Designing a minibinder against a DUF2958 domain

Greasy side chains gain from being buried, while charged ones pay for leaving water. This site on a DUF2958 domain-containing protein from Acidobacteriota mixes aromatic, aliphatic and acidic residues, so a binder has to accommodate both kinds. Every structure and outcome here is computed, and no affinity has been measured.

Target sequence: MSELLPEKLKIALPKISAQDGSKNPTVFAVFQFPLSGWIWFVTEADSYEDDICFFGYVVGLEREWGYFCLSELESVDIEGVRVRRDVDHVQRPLSECLQKYGLVEN

The starting binder, a helical protein of 89 residues, is the first lead: DEEVEDEIMAIVKEALEEMLENGDGDPKDVLEYIIELMSKLFPGISAESIKIIVIIAFFEVLRIIRRNAADDDDDGDDRRRRRRRLLRR

Structure prediction before any mutation:
Amino acid sequence: MSELLPEKLKIALPKISAQDGSKNPTVFAVFQFPLSGWIWFVTEADSYEDDICFFGYVVGLEREWGYFCLSELESVDIEGVRVRRDVDHVQRPLSECLQKYGLVEN
Amino acid sequence: DEEVEDEIMAIVKEALEEMLENGDGDPKDVLEYIIELMSKLFPGISAESIKIIVIIAFFEVLRIIRRNAADDDDDGDDRRRRRRRLLRR
Repeated sequence: MSELLPEKLKIALPKISAQDGSKNPTVFAVFQFPLSGWIWFVTEADSYEDDICFFGYVVGLEREWGYFCLSELESVDIEGVRVRRDVDHVQRPLSECLQKYGLVEN
Repeated sequence: DEEVEDEIMAIVKEALEEMLENGDGDPKDVLEYIIELMSKLFPGISAESIKIIVIIAFFEVLRIIRRNAADDDDDGDDRRRRRRRLLRR
């Protein structure tokens, strides 16, 4: 069972497109790669070809909405360095997540 | 040093695109292979630095592949393309 997608989170995540009408969608989970500053703000998920496909706001080399799959994130396991889920995350709007993580522009 | 790290990034991205685009390799095995290869090619660079560079390149290459797949998908669902391009938030 994936630590990134516990059953409770899997049940809670709305299907892809469910938040299309929102200017400030609810973020249900935050994934981070500890050594790189990469952050995935997860808003939706759906099953896809024996995998789980997420939709969310991705902060990496650039900031961009996009798709990312569970198996891709779980492929990263270098001597215990893994993509991690913020276990203390409480569902909240993306704008609040960006503020919490210091990602709001001046 | 920064020039060397940029060179490693470019090499790794090209290799990852080739290997992941074909779809035959397990991403975990591809990562392990590329890390080992880069460690041999650049023995003066720390193993930790090589791993970080390769993993960042991996995230970036996958992002590009997923973006291209969404644009080229034959399911006819224009909503996915429009939503992504419009940055609906």

All substitutions are made in the binder.

1. Problem: What follows from changing phenylalanine 59 to leucine and leucine 62 to alanine, both in helix 3? Solution: The modelled interaction gets weaker. Phe59 lies against the target's Phe33, Trp38, Trp40, Val76 and Val83, but the smaller leucine misses Phe33 and Val83. Ala62 still touches target Glu72. The binder also shifts, and neither substitution is tested alone here.

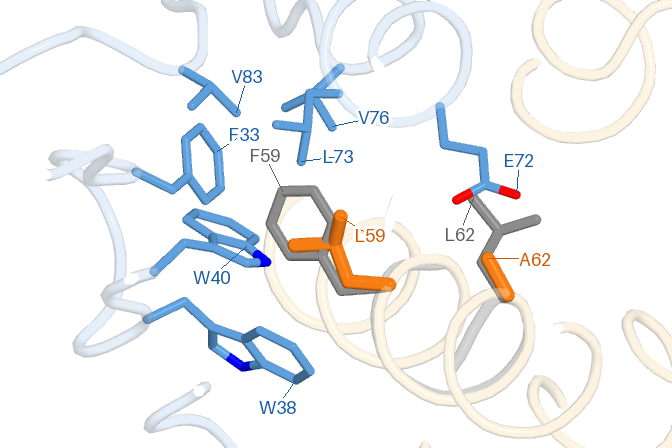
Phenylalanine 59 to leucine and leucine 62 to alanine near target Phe33, Trp38, Trp40 and Glu72, with old side chains gray, new ones orange and target residues blue. Each close-up shows one of several predicted models, with close polar atoms joined by dashes; the discussion ignores those that don't recur across predictions.

2. Problem: How about isoleucine 35 to leucine in helix 2, with glutamate 60 to isoleucine in helix 3? Solution: This design scores far below the current lead and has no reliable docking. Originally, Ile35 grazes target Ile78 and Glu60 rests on target Leu61. Those contacts do not explain the collapse.

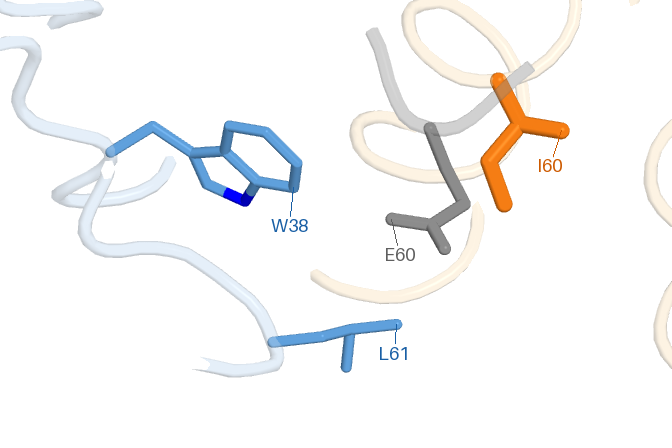
Glutamate 60 to isoleucine, beside target Trp38 and Leu61.

3. Problem: What do glutamate 60 to methionine and leucine 62 to phenylalanine do? Solution: The modelled interaction gets much weaker, and the binder's placement becomes uncertain. Losing the charge beside target Leu61 could matter, as could adding bulk beside target Glu72.

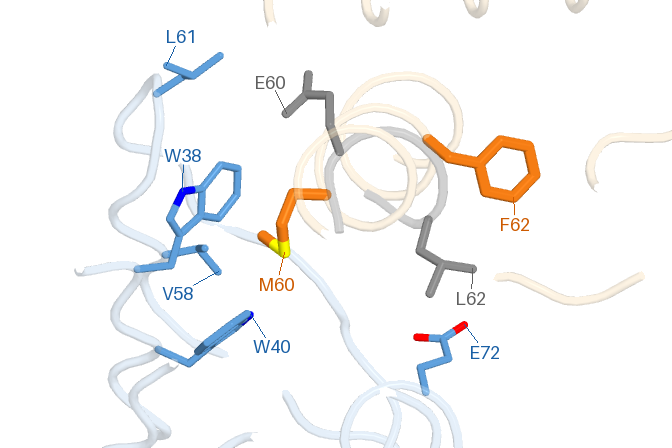
Glutamate 60 to methionine and leucine 62 to phenylalanine, with target Trp38, Leu61 and Glu72.

4. Problem: What is the effect of aspartate 78 to histidine, in helix 4? Solution: The design scores level with the current lead. Neither side chain keeps hold of the target, so removing this charge appears to matter little.

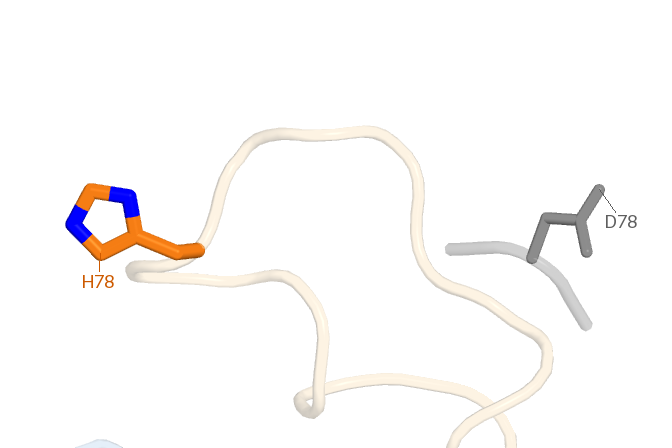
Aspartate 78 to histidine, with the old binder laid onto the new pose and no target residue close enough to draw.

5. Problem: What happens with phenylalanine 58 to tyrosine in helix 3 and arginine 84 to alanine in helix 4? Solution: The modelled interaction gets stronger, and this becomes the current lead. Tyrosine keeps the ring against target Val76, adding packing and a backbone hydrogen bond with target Glu72. Ala84 gives up only a faint touch on target Tyr67. A shift also brings the binder's Ile56 and Glu60 onto target Trp38, so the gain has several possible sources.

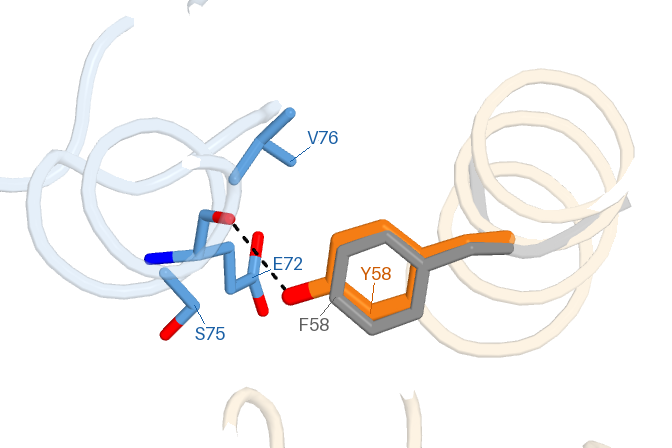
Phenylalanine 58 to tyrosine, near target Glu72, Ser75 and Val76.

6. Problem: How does helix 3 respond to isoleucine 52 to leucine plus leucine 62 to glutamate? Solution: The design falls far below the current lead, without a trustworthy pose. Ile52 had rested on target Leu35, and Leu62 on target Glu72. Repulsion between the two glutamates is plausible, though the reshaped side chain at 52 could also contribute.

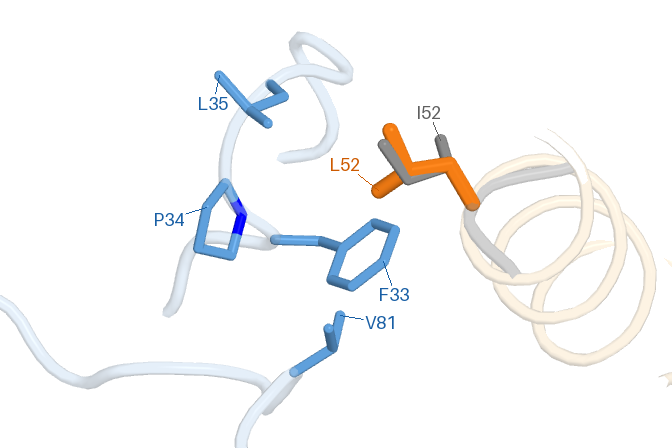
Isoleucine 52 to leucine, laid onto the earlier design's pose near target Phe33, Pro34 and Leu35.

7. Problem: What comes of lysine 28 to isoleucine in helix 2, together with tyrosine 58 to arginine? Solution: The modelled interaction is much weaker, and no dependable complex emerges. Lys28 only brushes target Ser75 and Asp77, whereas Tyr58 covers target Glu72 and Val76. Trading that ring for a flexible, charged chain may be the larger cost.

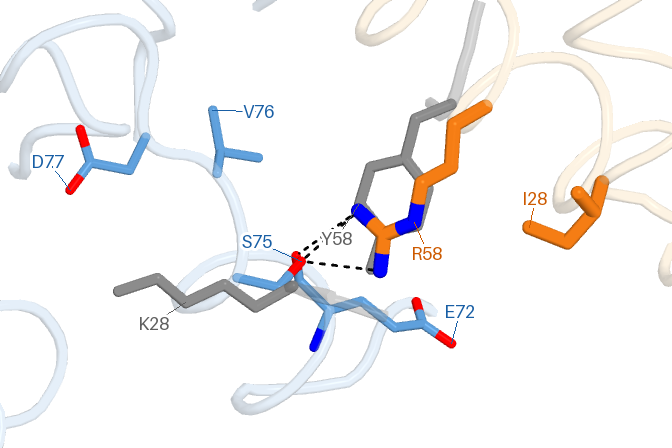
Tyrosine 58 to arginine and lysine 28 to isoleucine, with target Glu72, Ser75, Val76 and Asp77.

8. Problem: How does isoleucine 55 to valine in helix 3 fare alongside arginine 82 to isoleucine in helix 4? Solution: The design scores about the same, so the current lead stays. Valine keeps target Phe33 and Val76 and, as the binder moves, reaches target Ile78, while binder Ile56 leaves target Trp38. Position 82 has no lasting contact either way. A slightly smaller branched side chain seems sufficient at 55.

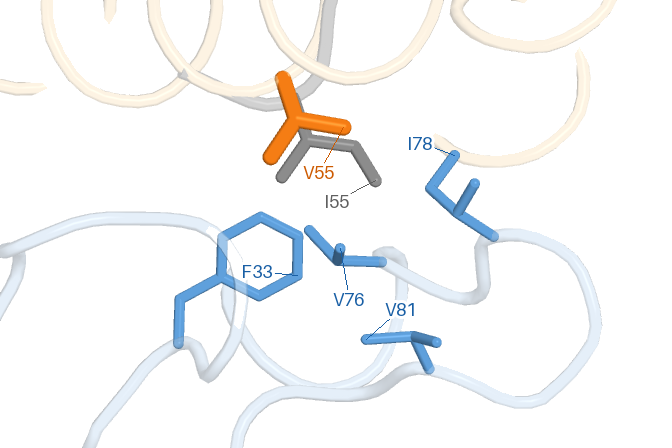
Isoleucine 55 to valine, among target Phe33, Val76 and Ile78.

9. Problem: What does arginine 63 to leucine do in helix 3? Solution: It scores above the current lead and is carried forward. Arginine forms a salt bridge with target Glu64. Leucine loses that bridge but still lies against Glu64, and adds target Trp38 and Val58 as the pose adjusts. Covering these nonpolar groups is probably worth more than the ion pair.

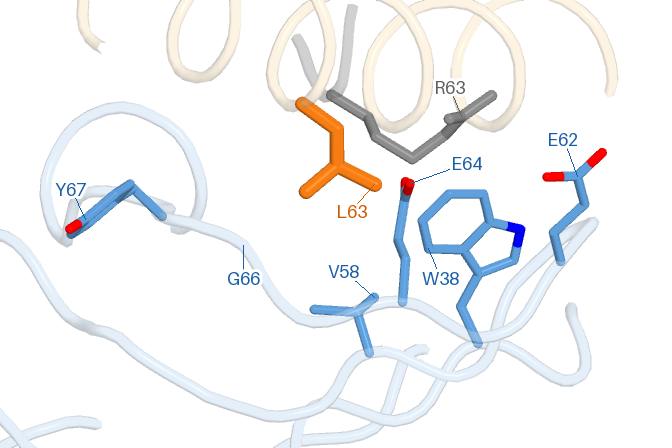
Arginine 63 to leucine, with target Trp38, Val58 and Glu64.

10. Problem: What about arginine 83 to isoleucine and leucine 87 to glutamine, both in helix 4? Solution: The modelled interaction gets stronger, making this the current lead. Arg83 had bridged to target Asp20 and Glu44, hydrogen-bonded to the backbone of Gln19, and touched Phe55 and Trp65. Isoleucine instead sits against target Trp65 and Tyr67, while binder Arg82 pairs with Asp20 in the shifted pose. Gln87 exchanges leucine's packing on Trp65 for hydrogen bonds to the backbone of target Arg63 and Trp65, which suits an amide. Either substitution, or both, could supply the gain.

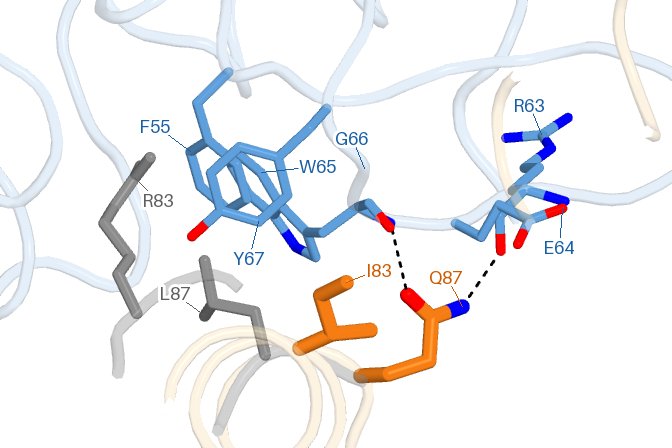
Arginine 83 to isoleucine and leucine 87 to glutamine near target Arg63, Trp65 and Tyr67, with the old binder laid onto the new pose.

11. Problem: What is the result of isoleucine 55 to alanine? Solution: This design scores below the current lead. Alanine retains target Phe33 but loses Val76 and Ile78. Its methyl group is apparently too short to span a patch that isoleucine and valine both can.

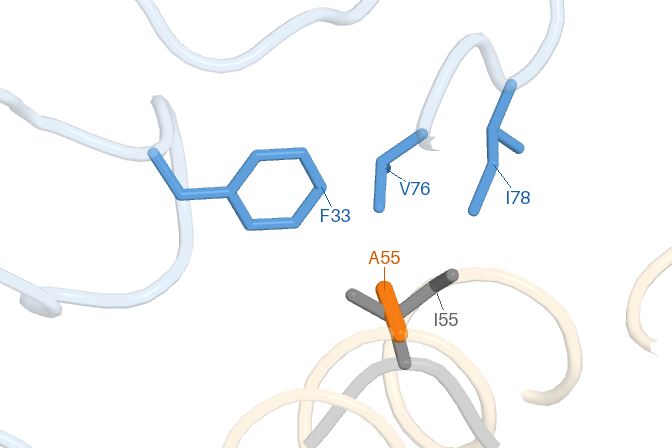
Isoleucine 55 to alanine, facing target Phe33, Val76 and Ile78.

12. Problem: What does phenylalanine 59 to leucine do alone? Solution: The modelled interaction weakens. Leucine holds target Trp38 and Trp40 but lets go of Phe33, Val76 and Val83. The pocket seems to need the ring's breadth, which could also account for design 1.

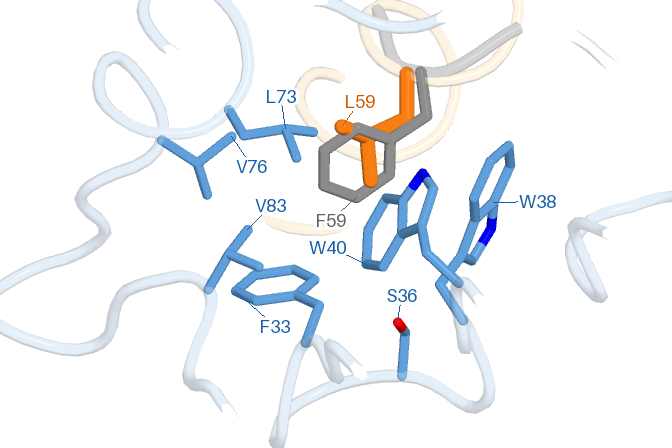
Phenylalanine 59 to leucine, amid target Phe33, Trp38, Trp40, Val76 and Val83.

13. Problem: How does leucine 86 to methionine play out in helix 4? Solution: The modelled interaction is essentially unchanged, and the current lead stays. Both hydrophobic side chains lie against target Phe55 and Trp65. An added backbone hydrogen bond to Trp65 brings no evident benefit.

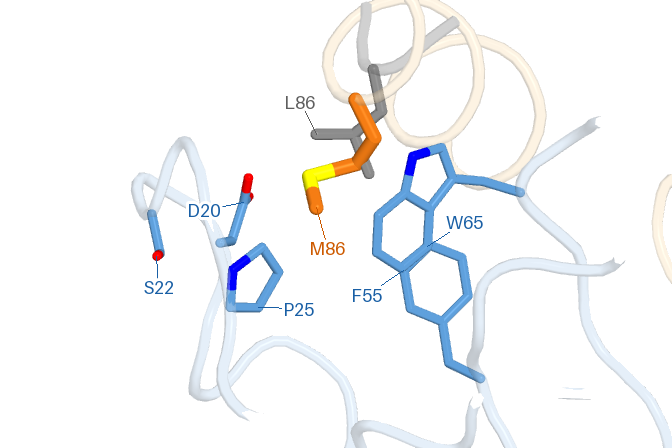
Leucine 86 to methionine, beside target Phe55 and Trp65.

14. Problem: What follows from tyrosine 58 to phenylalanine with leucine 62 to serine? Solution: The design scores on a par with the current lead and is not adopted. Phe58 loses the hydrogen bond but still covers target Glu72 and Val76. Ser62 only skims Glu72, which binder Arg66 now leans on. Neither the tyrosine hydroxyl nor leucine's bulk looks essential, which cautions against crediting design 5 to that hydrogen bond.

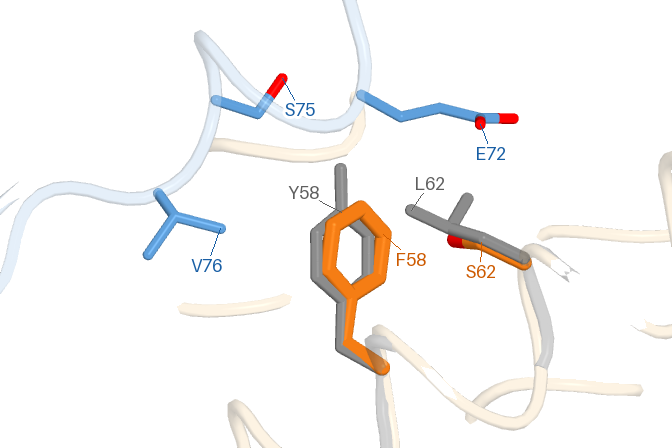
Tyrosine 58 to phenylalanine and leucine 62 to serine, near target Glu72, Ser75 and Val76.

15. Problem: What happens when phenylalanine 59 to leucine accompanies arginine 85 to isoleucine in helix 4? Solution: The modelled interaction gets weaker. Leu59 again misses target Phe33, Val76 and Val83, and Ile85 forfeits a salt bridge to target Asp20. Since Leu59 is a setback by itself, the bridge's value remains unclear.

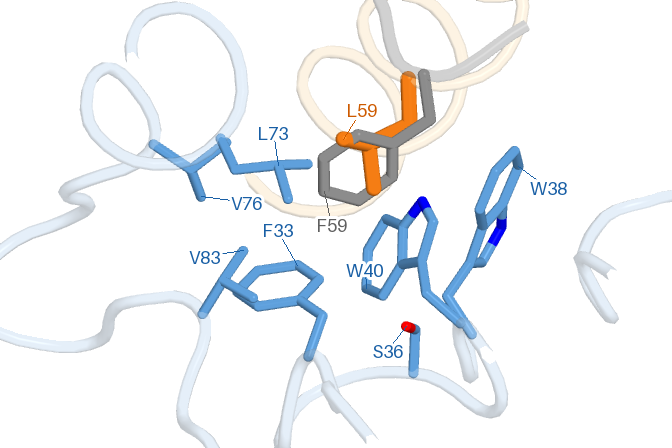
Phenylalanine 59 to leucine, with target Phe33, Trp38, Trp40 and Val83.

16. Problem: How do aspartate 78 to histidine and arginine 82 to leucine fare together? Solution: They score below the current lead. His78 now reaches the target, touching Ile16 and hydrogen-bonding to Ser17 and Tyr67. Leu82 sits on target Phe55 and Trp65 but loses arginine's salt bridges to Asp20 and Glu44, and the shift pulls binder Ile83 off Trp65 and Tyr67. These losses probably outweigh the gains. Unlike in design 8, Arg82 is engaged before it is replaced.

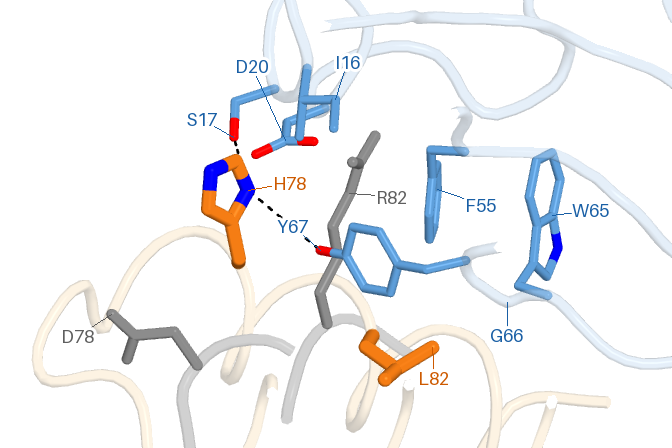
Arginine 82 to leucine and aspartate 78 to histidine, with target Ser17, Asp20, Phe55, Trp65 and Tyr67.

Design 10 is the best overall, scoring far above the start with a confidently predicted interface. It carries Tyr58, Leu63, Ile83, Ala84 and Gln87: DEEVEDEIMAIVKEALEEMLENGDGDPKDVLEYIIELMSKLFPGISAESIKIIVIIAYFEVLLIIRRNAADDDDDGDDRRRRIARLQRR

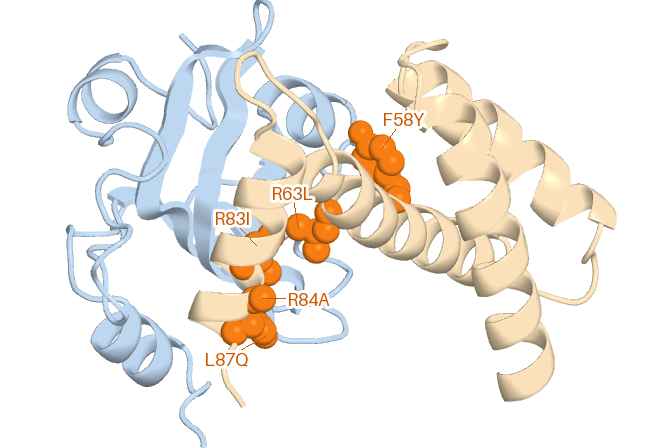
The final complex, target pale blue and binder pale orange, with side chains that differ from the start as orange spheres.

The predictions favor a hydrophobic face on binder helix 3: isoleucine or valine at 55, phenylalanine at 59 in the pocket lined by target Phe33, Trp38 and Trp40, and leucine at 63 against target Trp38 and Val58. An aromatic ring at 58 appears to suit target Val76. On helix 4, they favor Ile83 together with Gln87, leucine or methionine at 86 against target Trp65, and Arg82 facing target Asp20 and Glu44.

Avoid alanine at 55 and leucine at 59. Be wary too of hydrophobic replacements for Glu60, glutamate or phenylalanine at 62, arginine at 58 and leucine at 82, although each of these scores lower only in the company of another substitution.